# Antibody substitutions at a largely helical site on an ABM domain

A tryptophan, set in a helix right beside an arginine, is the most distinctive residue of this site on an ABM domain-containing protein from Gammaproteobacteria. The binder was an antibody Fv. All structures and effects on binding here are a prediction model's presumably sensible guesses, and none was measured.

Target sequence: MSASQVIRIRARNGQSERLGLRLQQLVEPGLEAPGCLEYQVRRDALEPDLWLVCSQWREAQQMFDYLAGGIQQVFAEVLWRSLAASLEVQDDAG

Starting Fv: VH: EVQLVQSGAEVKKPGESLKISCKGSGYTFTDSFIGWVRQMPGKGLEWMGIIDPLDSDTRYSPSFQGQVTISADKSITTAYLQWSSLKASDTAMYYCARHSGDLTEALAYWGQGTLVTVSS VL: DIVMTQTPLSSPVTLGQPASISCRSSQSLANIFGFSDLSWLQQRPGQPPRLLIYKASNRASGVPDRFSGSGAGTDFTLKISRVEAEDVGVYYCMQVLEPEQTFGGGTKVEIK

Predicted complex (target, then binder):
């Protein structure tokens, strides 16, 4: 079954640029991951503190394998350095 | 190569002050938290507190709040653990460790330890 | 604070035989992706601790494959498939889910 995921991260006041820089580190490893069809990090057009990590995967297991890897480091640093006010994961495994 | 090098062993008397150091090298110092861990003789590890060297945000274990001061000087990539008045019960090995949100980097790098002996 | 409880306190083992160490947390260590933020440390006599296992089951760089971690949520196990003389020491679990970290009480592994 194919899968898609959107991670919505809202930056704490004054932290949006730093948050974006950390999230951009996900793009190259994501695009190179087995089964990845799309991997994008973008800032919301209307809410400059809101960042979206959007991905699409050939199979849901490939998405889960990616989540077990280096993305953990990026999100742990986002949380520990208090860059994010909120974080929400939304997925649809087809 | 990532290294955490701690200051040398200390022998002190009760009531004296002390500041021990942990110098980081081989990485961007402000990218990671530095934590301090106490190990009393023959006992286990105790988390004392953690500092973000970027902005000096510091969090202490309740057992150590008000008992020690954790600080950092990012210009010389050094973290500190400091007592204003030592007690005999402060006799222990003190470790610094590099902490990040990622478990692969969290606690992967430890200093060699600083033995502090406080006796009459 | 998240309380970490280890058993046994001491594990004397015949050289070449397996050892198993248990760790239990007072609350789930699952992060937002569902992975457990549980580390295992080894402290050999006279040495600082070193990281063995992260995310409950992943071996750190340079750690032999005789070490394995398992478990999720609140219950975790460290296994050494064939204990060697260099494995003598104290093993600690710790949670790294929060910056305010906590350790288990430690388990001493020794050759009998």
């Amino acid at each position: 079954m194919s899968a898609s995921q959107v991670i919505r991260i809202r930056a704490r006041n004054g932290q949006s640029e730093r948050l974006g820089l950390r999230l951009q580190q996900l793009v190259e490893p994501g695009l190179e991951a087995p089964g990845c069809l799309e991997y994008q990090v973008r800032r919301d057009a209307l809410e400059p503190d809101l960042w979206l990590v959007c991905s699409q995967w050939r199979e849901a297991q490939q998405m889960f394998d990616y989540l077990a890897g280096g993305i953990q480091q990026v999100f742990a640093e986002v949380l520990w350095r208090s860059l994010a006010a909120s974080l929400e994961v939304q997925d649809d495994a087809g | 190569e990532v290294q955490l090098v701690q200051s040398g062993a200390e022998v002190k008397k009760p009531g004296e002050s002390l500041k021990i150091s942990c110098k980081g090298s081989g990485y961007t110092f402000t990218d990671s938290f530095i934590g301090w861990v106490r190990q009393m003789p023959g006992k286990g590890l105790e988390w004392m507190g953690i500092i973000d060297p970027l902005d000096s945000d510091t969090r202490y274990s309740p057992s150590f709040q008000g008992q020690v001061t954790i600080s950092a000087d990012k210009s010389i990539t050094t973290a500190y653990l400091q007592w204003s008045s030592l007690k005999a019960s402060d006799t222990a090995m003190y470790y610094c460790a590099r902490h990040s949100g990622d478990l692969t980097e969290a606690l992967a790098y430890w200093g060699q330890g600083t033995l502090v002996t406080v006796s009459s | 604070d998240i309380v970490m409880t280890q058993t046994p306190l001491s594990s004397p083992v015949t050289l070449g035989q397996p050892a198993s160490i248990s760790c239990r947390s007072s609350q789930s260590l699952a992060n937002i992706f569902g992975f457990s933020d549980l580390s295992w440390l080894q402290q050999r006599p006279g040495q600082p601790p070193r990281l063995l296992i992260y995310k409950a089951s992943n071996r750190a760089s340079g750690v032999p494959d005789r070490f394995s971690g398992s478990g999720a949520g609140t219950d975790f196990t460290l296994k050494i498939s064939r204990v060697e003389a260099e494995d003598v020491g104290v093993y600690y679990c710790m949670q790294v889910l929060e910056p305010e970290q906590t350790f288990g009480g430690g388990t001493k592994v020794e050759i009998k």

Numbering runs sequentially along each chain. Binder residues are labelled heavy or light, and all others belong to the target. Each variant was built on the best design so far, called the template, and compared with it.

## The light-chain loops and the region around CDR-H2

The first variant carried light F35Y in CDR-L1. The starting Fv could not be placed reliably on the target, so the old phenylalanine had no assignable contacts. The predicted effect was unfavorable for binding. The tyrosine version had no trustworthy placement either, which left the cost of the added hydroxyl unexplained.

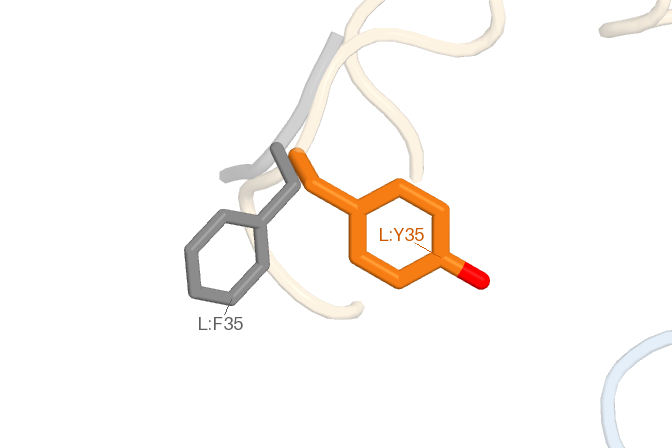
Light F35Y is shown with the old binder laid onto the new pose, the old side chain gray and the new one orange; target residues, blue in other close-ups, are too distant to appear. The close-ups each come from a single predicted structure, whose polar contacts are dashed; only those that persist from model to model count as bonds in the text.

Light V96I lengthened a CDR-L3 valine whose contacts were likewise unknown. Once it was introduced, the Fv became a weaker binder in the prediction. The pose remained uncertain and offered no reason, and the valine stayed.

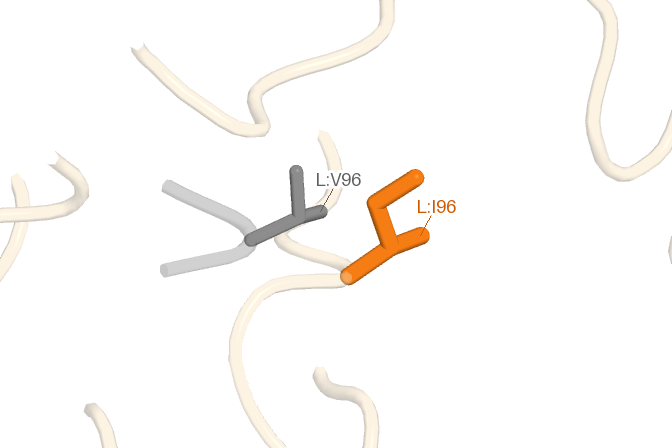
Light V96I is shown with no target residue near enough to draw.

Consider next heavy T30W in CDR-H1 together with heavy D52K in CDR-H2, again with no known partners for the old residues. The pair tended to worsen modelled binding and was dropped. No dependable pose emerged, and the added bulk could not be separated from the charge reversal.

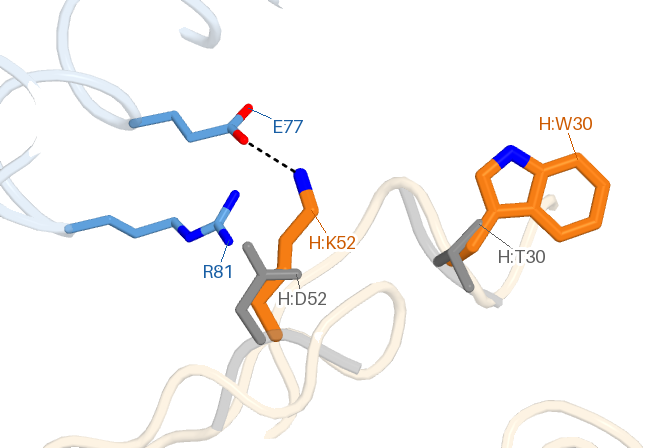
Heavy D52K and T30W are shown with target Glu77 and Arg81, the old binder laid onto the new pose.

Heavy I50Y put an aromatic ring in place of a CDR-H2 isoleucine whose contacts were undefined. With this substitution, predicted binding weakened. The complex was still too uncertain to show why, and the starting Fv remained the template.

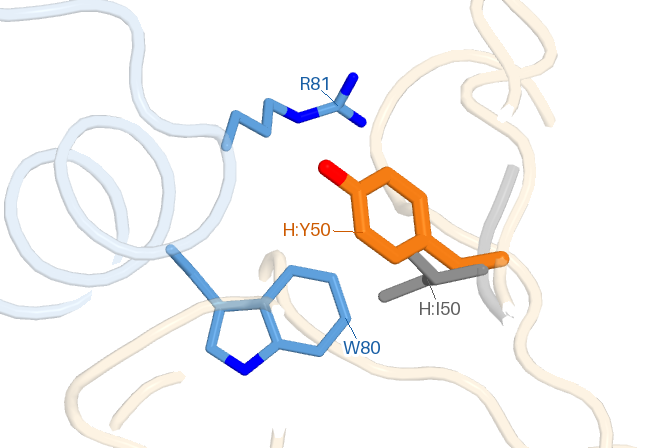
Heavy I50Y is shown with target Trp80 and Arg81, the old binder laid onto the new pose.

Heavy D55Y replaced an aspartate further along CDR-H2, also without assignable contacts. The computed effect was strongly favorable for binding. The Fv now took a well-defined pose, with heavy Tyr55 lying against target Arg18 and Arg81. An aspartate might seem the natural partner for arginines, but their flat guanidinium groups and aliphatic stems also pack well against aromatic rings, which probably helped here. This variant became the template.

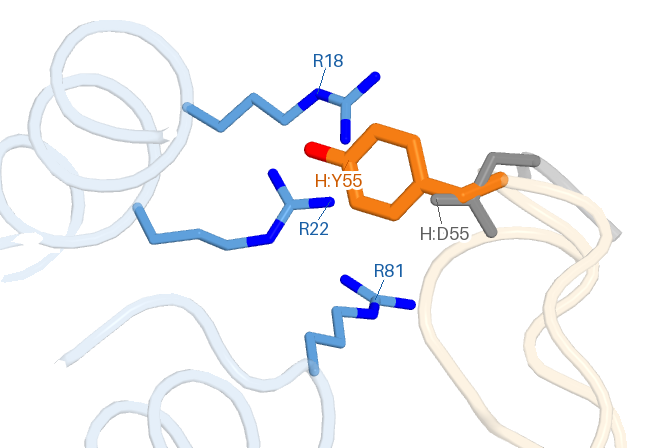
Heavy D55Y is shown with target Arg18, Arg22 and Arg81, the old binder laid onto the new pose.

## Around Trp80 and the hydrophobic patch

Heavy I50F changed an isoleucine that could now be seen resting against target Trp80. Once phenylalanine was in, the Fv was predicted to bind more weakly. The ring made no consistent target contact, and a hydrogen bond from light Lys55 to target Gln72 disappeared. Since tyrosine had also done worse, the position seemed to suit a branched aliphatic side chain better than a ring. The isoleucine was kept.

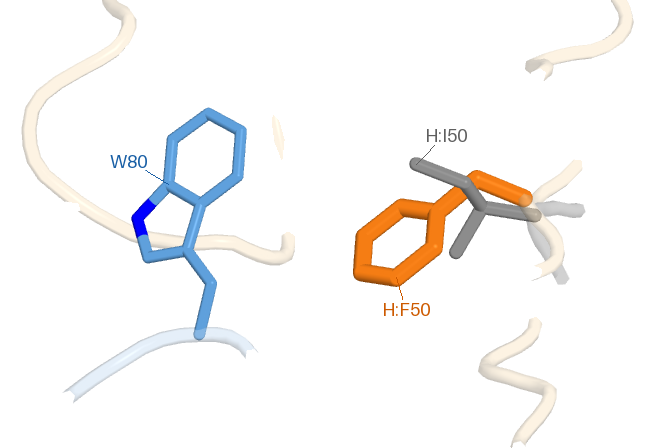
Heavy I50F is shown beside target Trp80.

Take light V96L, at a valine that only grazed target Trp80. It worsened predicted binding sharply, and the model could no longer settle on a pose. Isoleucine and leucine each add just one carbon, yet both lost to valine. Such a faint target contact hardly explained that, although a tight fit within the antibody's own loops might. The template was unchanged.

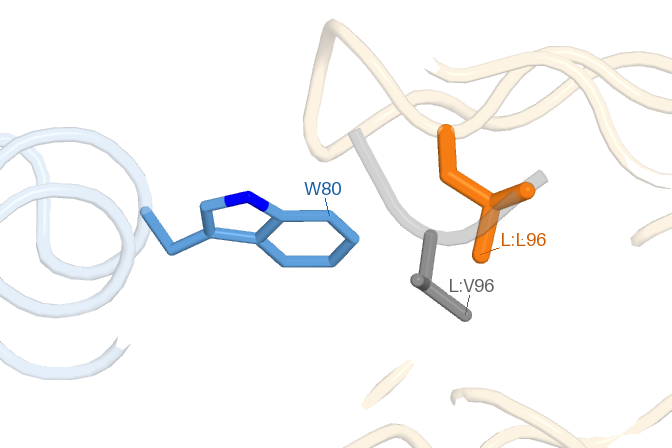
Light V96L is shown beside target Trp80.

Light F33Y altered a CDR-L1 phenylalanine nestled among target Ile7, Leu67, Ile71, Phe75 and Val89, a hydrophobic patch formed by helix and strand residues. With tyrosine there, modelled binding fell steeply, and the pose became unreliable. The likely reason was that a hydroxyl in such greasy surroundings needs extra room and gives up water without finding a good hydrogen-bond partner. The phenylalanine stayed.

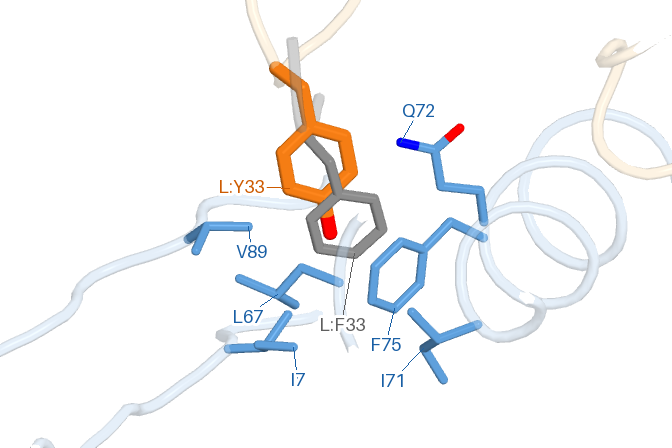
Light F33Y is shown among target Ile7, Leu67, Ile71, Gln72, Phe75 and Val89.

## The heavy-chain loops along Gln73 to Arg81

One variant combined heavy L54F in CDR-H2 with heavy S100M in CDR-H3. The leucine had leaned on target Arg81, while the serine only brushed Gln73. The predicted net effect was unfavorable. Heavy Met100 reached target Ala76, Glu77 and Trp80, but heavy Phe54 scarcely met Arg81, and light Lys55 lost its hydrogen bond to Gln72. Those losses may have outweighed the new packing, though neither substitution could be blamed alone. Neither was carried forward.

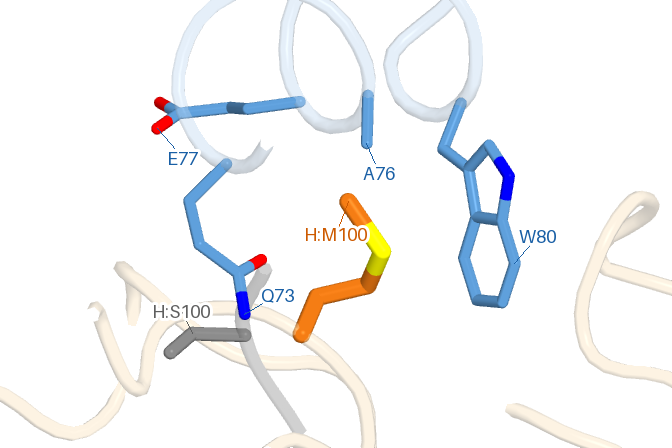
Heavy S100M is shown with target Gln73, Ala76, Glu77 and Trp80.

Heavy A106G removed the methyl group of a CDR-H3 alanine that had no lasting contact with the target. Once it was made, the Fv became a tighter binder in the model. The glycine made no lasting contact either, but the backbones of heavy Gly101, Asp102 and Leu103 gained hydrogen bonds to target Gln73. Glycine allows backbone angles that alanine disfavors, so it may have let the loop settle against that glutamine. The substitution joined the template.

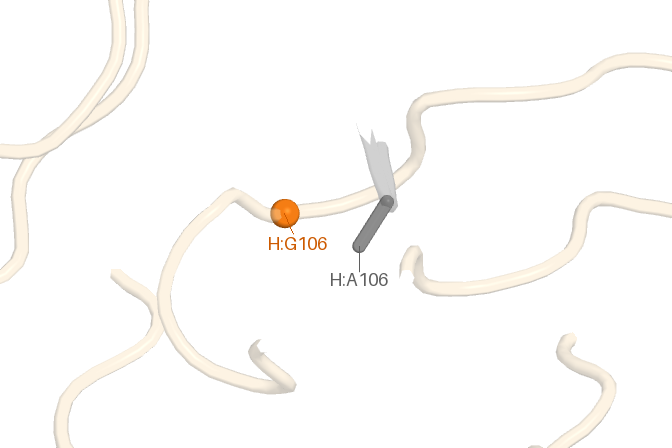
Heavy A106G is shown with the old binder laid onto the new pose and no target residue within drawing range.

Consider heavy D52A, at an aspartate that formed a salt bridge with target Arg81. It tended to worsen predicted binding. The alanine still touched Arg81, but the surrounding contacts shifted. Heavy Asp57 gained a salt bridge to target Arg18 and packing against Arg81, and heavy Phe33 met Glu77. Meanwhile heavy Tyr55 left Arg18, heavy Arg59 lost its hydrogen bond to the Trp80 backbone, and light Ile32 came off Phe75. The new arrangement apparently did not repay the loss of the original charge pair, and the aspartate was retained.

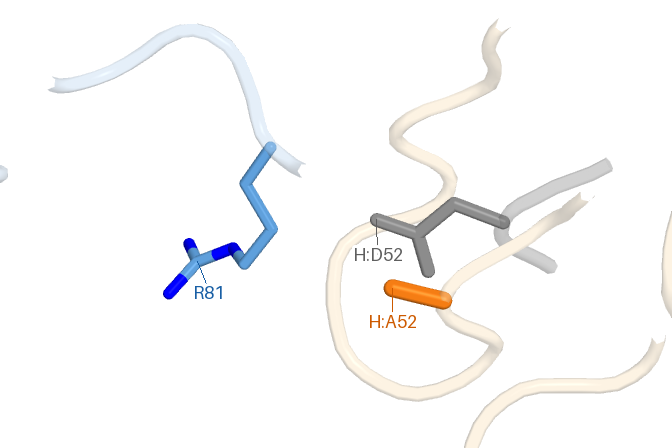
Heavy D52A is shown beside target Arg81.

Heavy D102Q changed a CDR-H3 aspartate that hydrogen-bonded to target Gln73 through its backbone. With glutamine, computed binding improved. The new residue only skimmed Gln73, and light Gln101 lost its packing against Trp80, so the contacts did not account for the gain. One possibility was that a charge with no salt-bridge partner on the target had been costly to bring into the interface. This variant became the template.

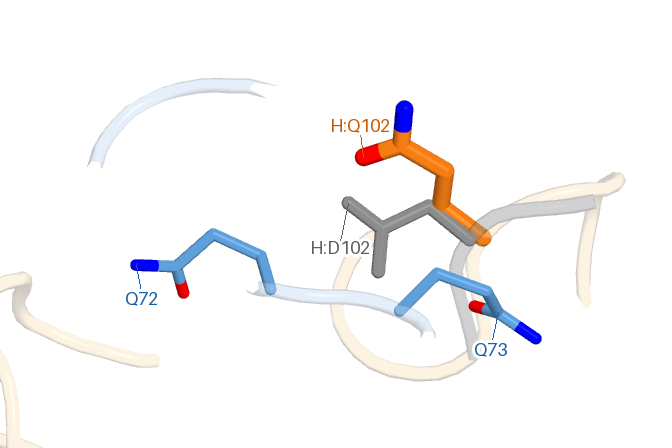
Heavy D102Q is shown with target Gln72 and Gln73.

Heavy H99N in CDR-H3 came together with light A60Y in CDR-L2. The histidine had lain against target Trp80, while the alanine had no regular target contact. Their joint effect was predicted to be favorable for binding. Neither new residue held a contact with the target, but light Gln101 returned to Trp80. A small repacking around the tryptophan was a plausible cause, although neither substitution was tested alone. Both went into the template.

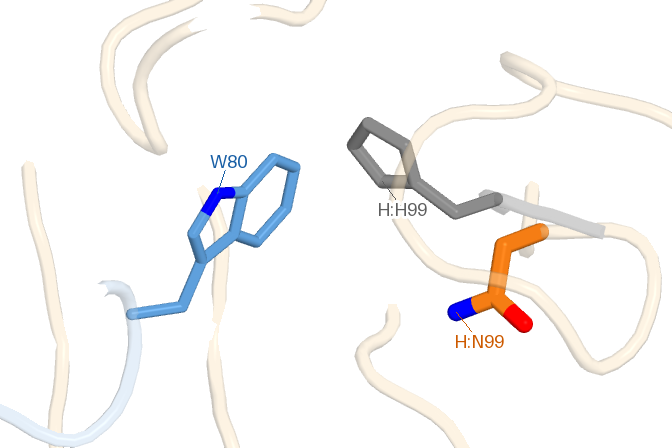
Heavy H99N is shown beside target Trp80.

## The helix end at Trp80, Arg81 and Ser82

Heavy T104Q replaced a CDR-H3 threonine that sat against target Trp80. Once glutamine was introduced, the Fv was expected to be a weaker binder. The longer side chain kept Trp80 and added Ala76, so lost contact was not the explanation. Confining a flexible, polar amide may have cost more than the extra packing returned. The threonine stayed.

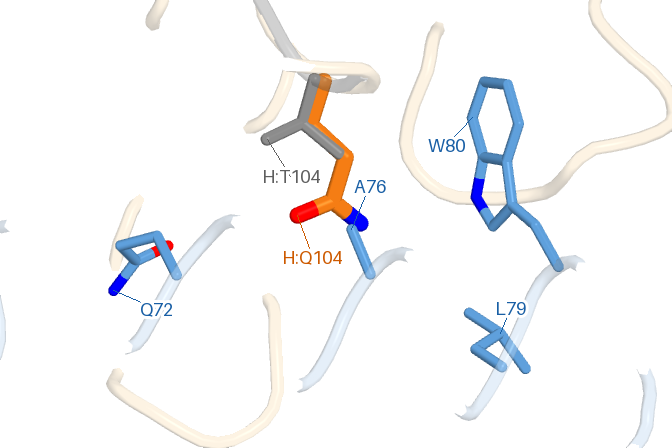
Heavy T104Q is shown with target Gln72, Ala76, Leu79 and Trp80.

Now take heavy R59I in CDR-H2, where the arginine hydrogen-bonded to the backbone of target Trp80 and to Ser82 in the adjoining loop. It tended to leave predicted binding alone. The isoleucine made neither bond and had only glancing contact with Trp80. Those hydrogen bonds were perhaps worth little overall, as often happens where water can replace them. The template kept its arginine.

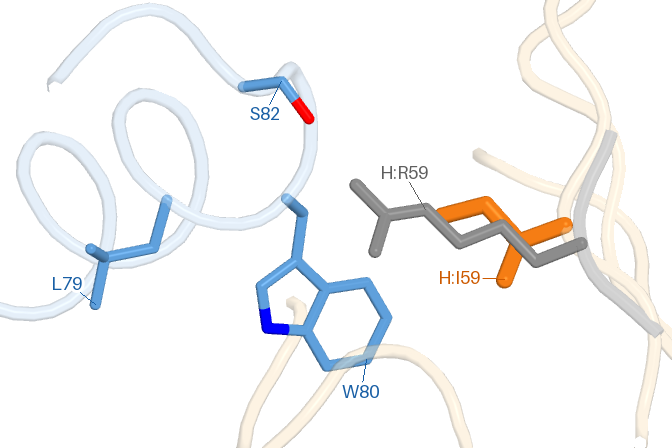
Heavy R59I is shown with target Leu79, Trp80 and Ser82.

Heavy D52Y put a ring in place of the aspartate paired with target Arg81. With it, modelled binding weakened greatly. The tyrosine packed against Arg81, and much of the shift seen with alanine recurred: heavy Asp57 engaged Arg18 and Arg81, heavy Phe33 met Glu77, heavy Tyr55 left Arg18, and heavy Arg59 released the Trp80 backbone. Heavy Gln102 also came away from Gln73. Every variant that replaced this aspartate did worse, suggesting that its charge mattered, and the bulk of tyrosine probably added to the damage. The substitution was discarded.

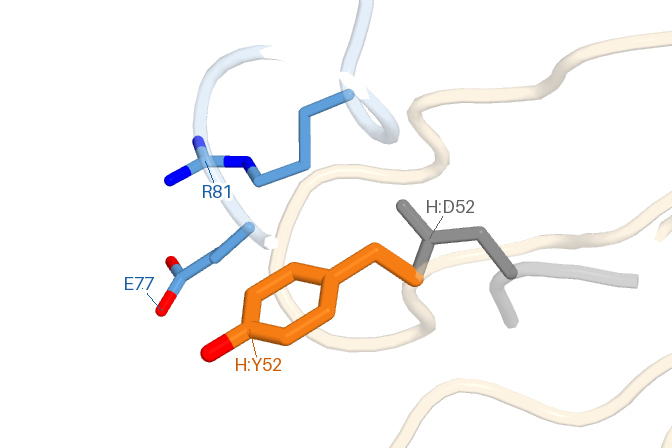
Heavy D52Y is shown with target Glu77 and Arg81.

## The whole interface

The best design carried heavy D55Y, H99N, D102Q and A106G together with light A60Y, and it was predicted to bind far better than the starting Fv.

Final Fv: VH: EVQLVQSGAEVKKPGESLKISCKGSGYTFTDSFIGWVRQMPGKGLEWMGIIDPLYSDTRYSPSFQGQVTISADKSITTAYLQWSSLKASDTAMYYCARNSGQLTEGLAYWGQGTLVTVSS VL: DIVMTQTPLSSPVTLGQPASISCRSSQSLANIFGFSDLSWLQQRPGQPPRLLIYKASNRYSGVPDRFSGSGAGTDFTLKISRVEAEDVGVYYCMQVLEPEQTFGGGTKVEIK

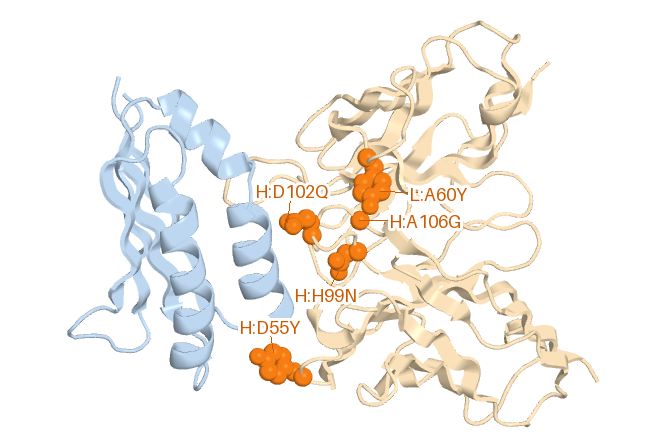
The whole final complex is shown with the target pale blue, the binder pale orange and the side chains that differ from the start as orange spheres.

The predictions favored a binder that surrounded target Trp80, here with heavy Phe33, Ile50, Leu103 and Thr104 and light Pro99 and Gln101. Compact, branched side chains were preferred at heavy 50 and 104 and at nearby light 96. Target Arg81 was best served by a small acid at heavy 52 and an aromatic ring at heavy 55, which also covered Arg18. The hydrogen bonds of heavy Arg59 appeared dispensable.

On the hydrophobic patch, the favored design used nonpolar side chains, light Ile32 and Phe33, with light Phe35 alongside on Leu67, Ala68 and Gln72. Light Asn31 and Lys55 hydrogen-bonded to Gln72, and the backbone of heavy Leu103 held Gln73. That loop did better with glycine at heavy 106 and neutral glutamine at heavy 102.

The predictions argued against adding a hydroxyl at light 33 or 35, putting a ring at heavy 50, lengthening light 96 or heavy 104, and giving up the acid at heavy 52.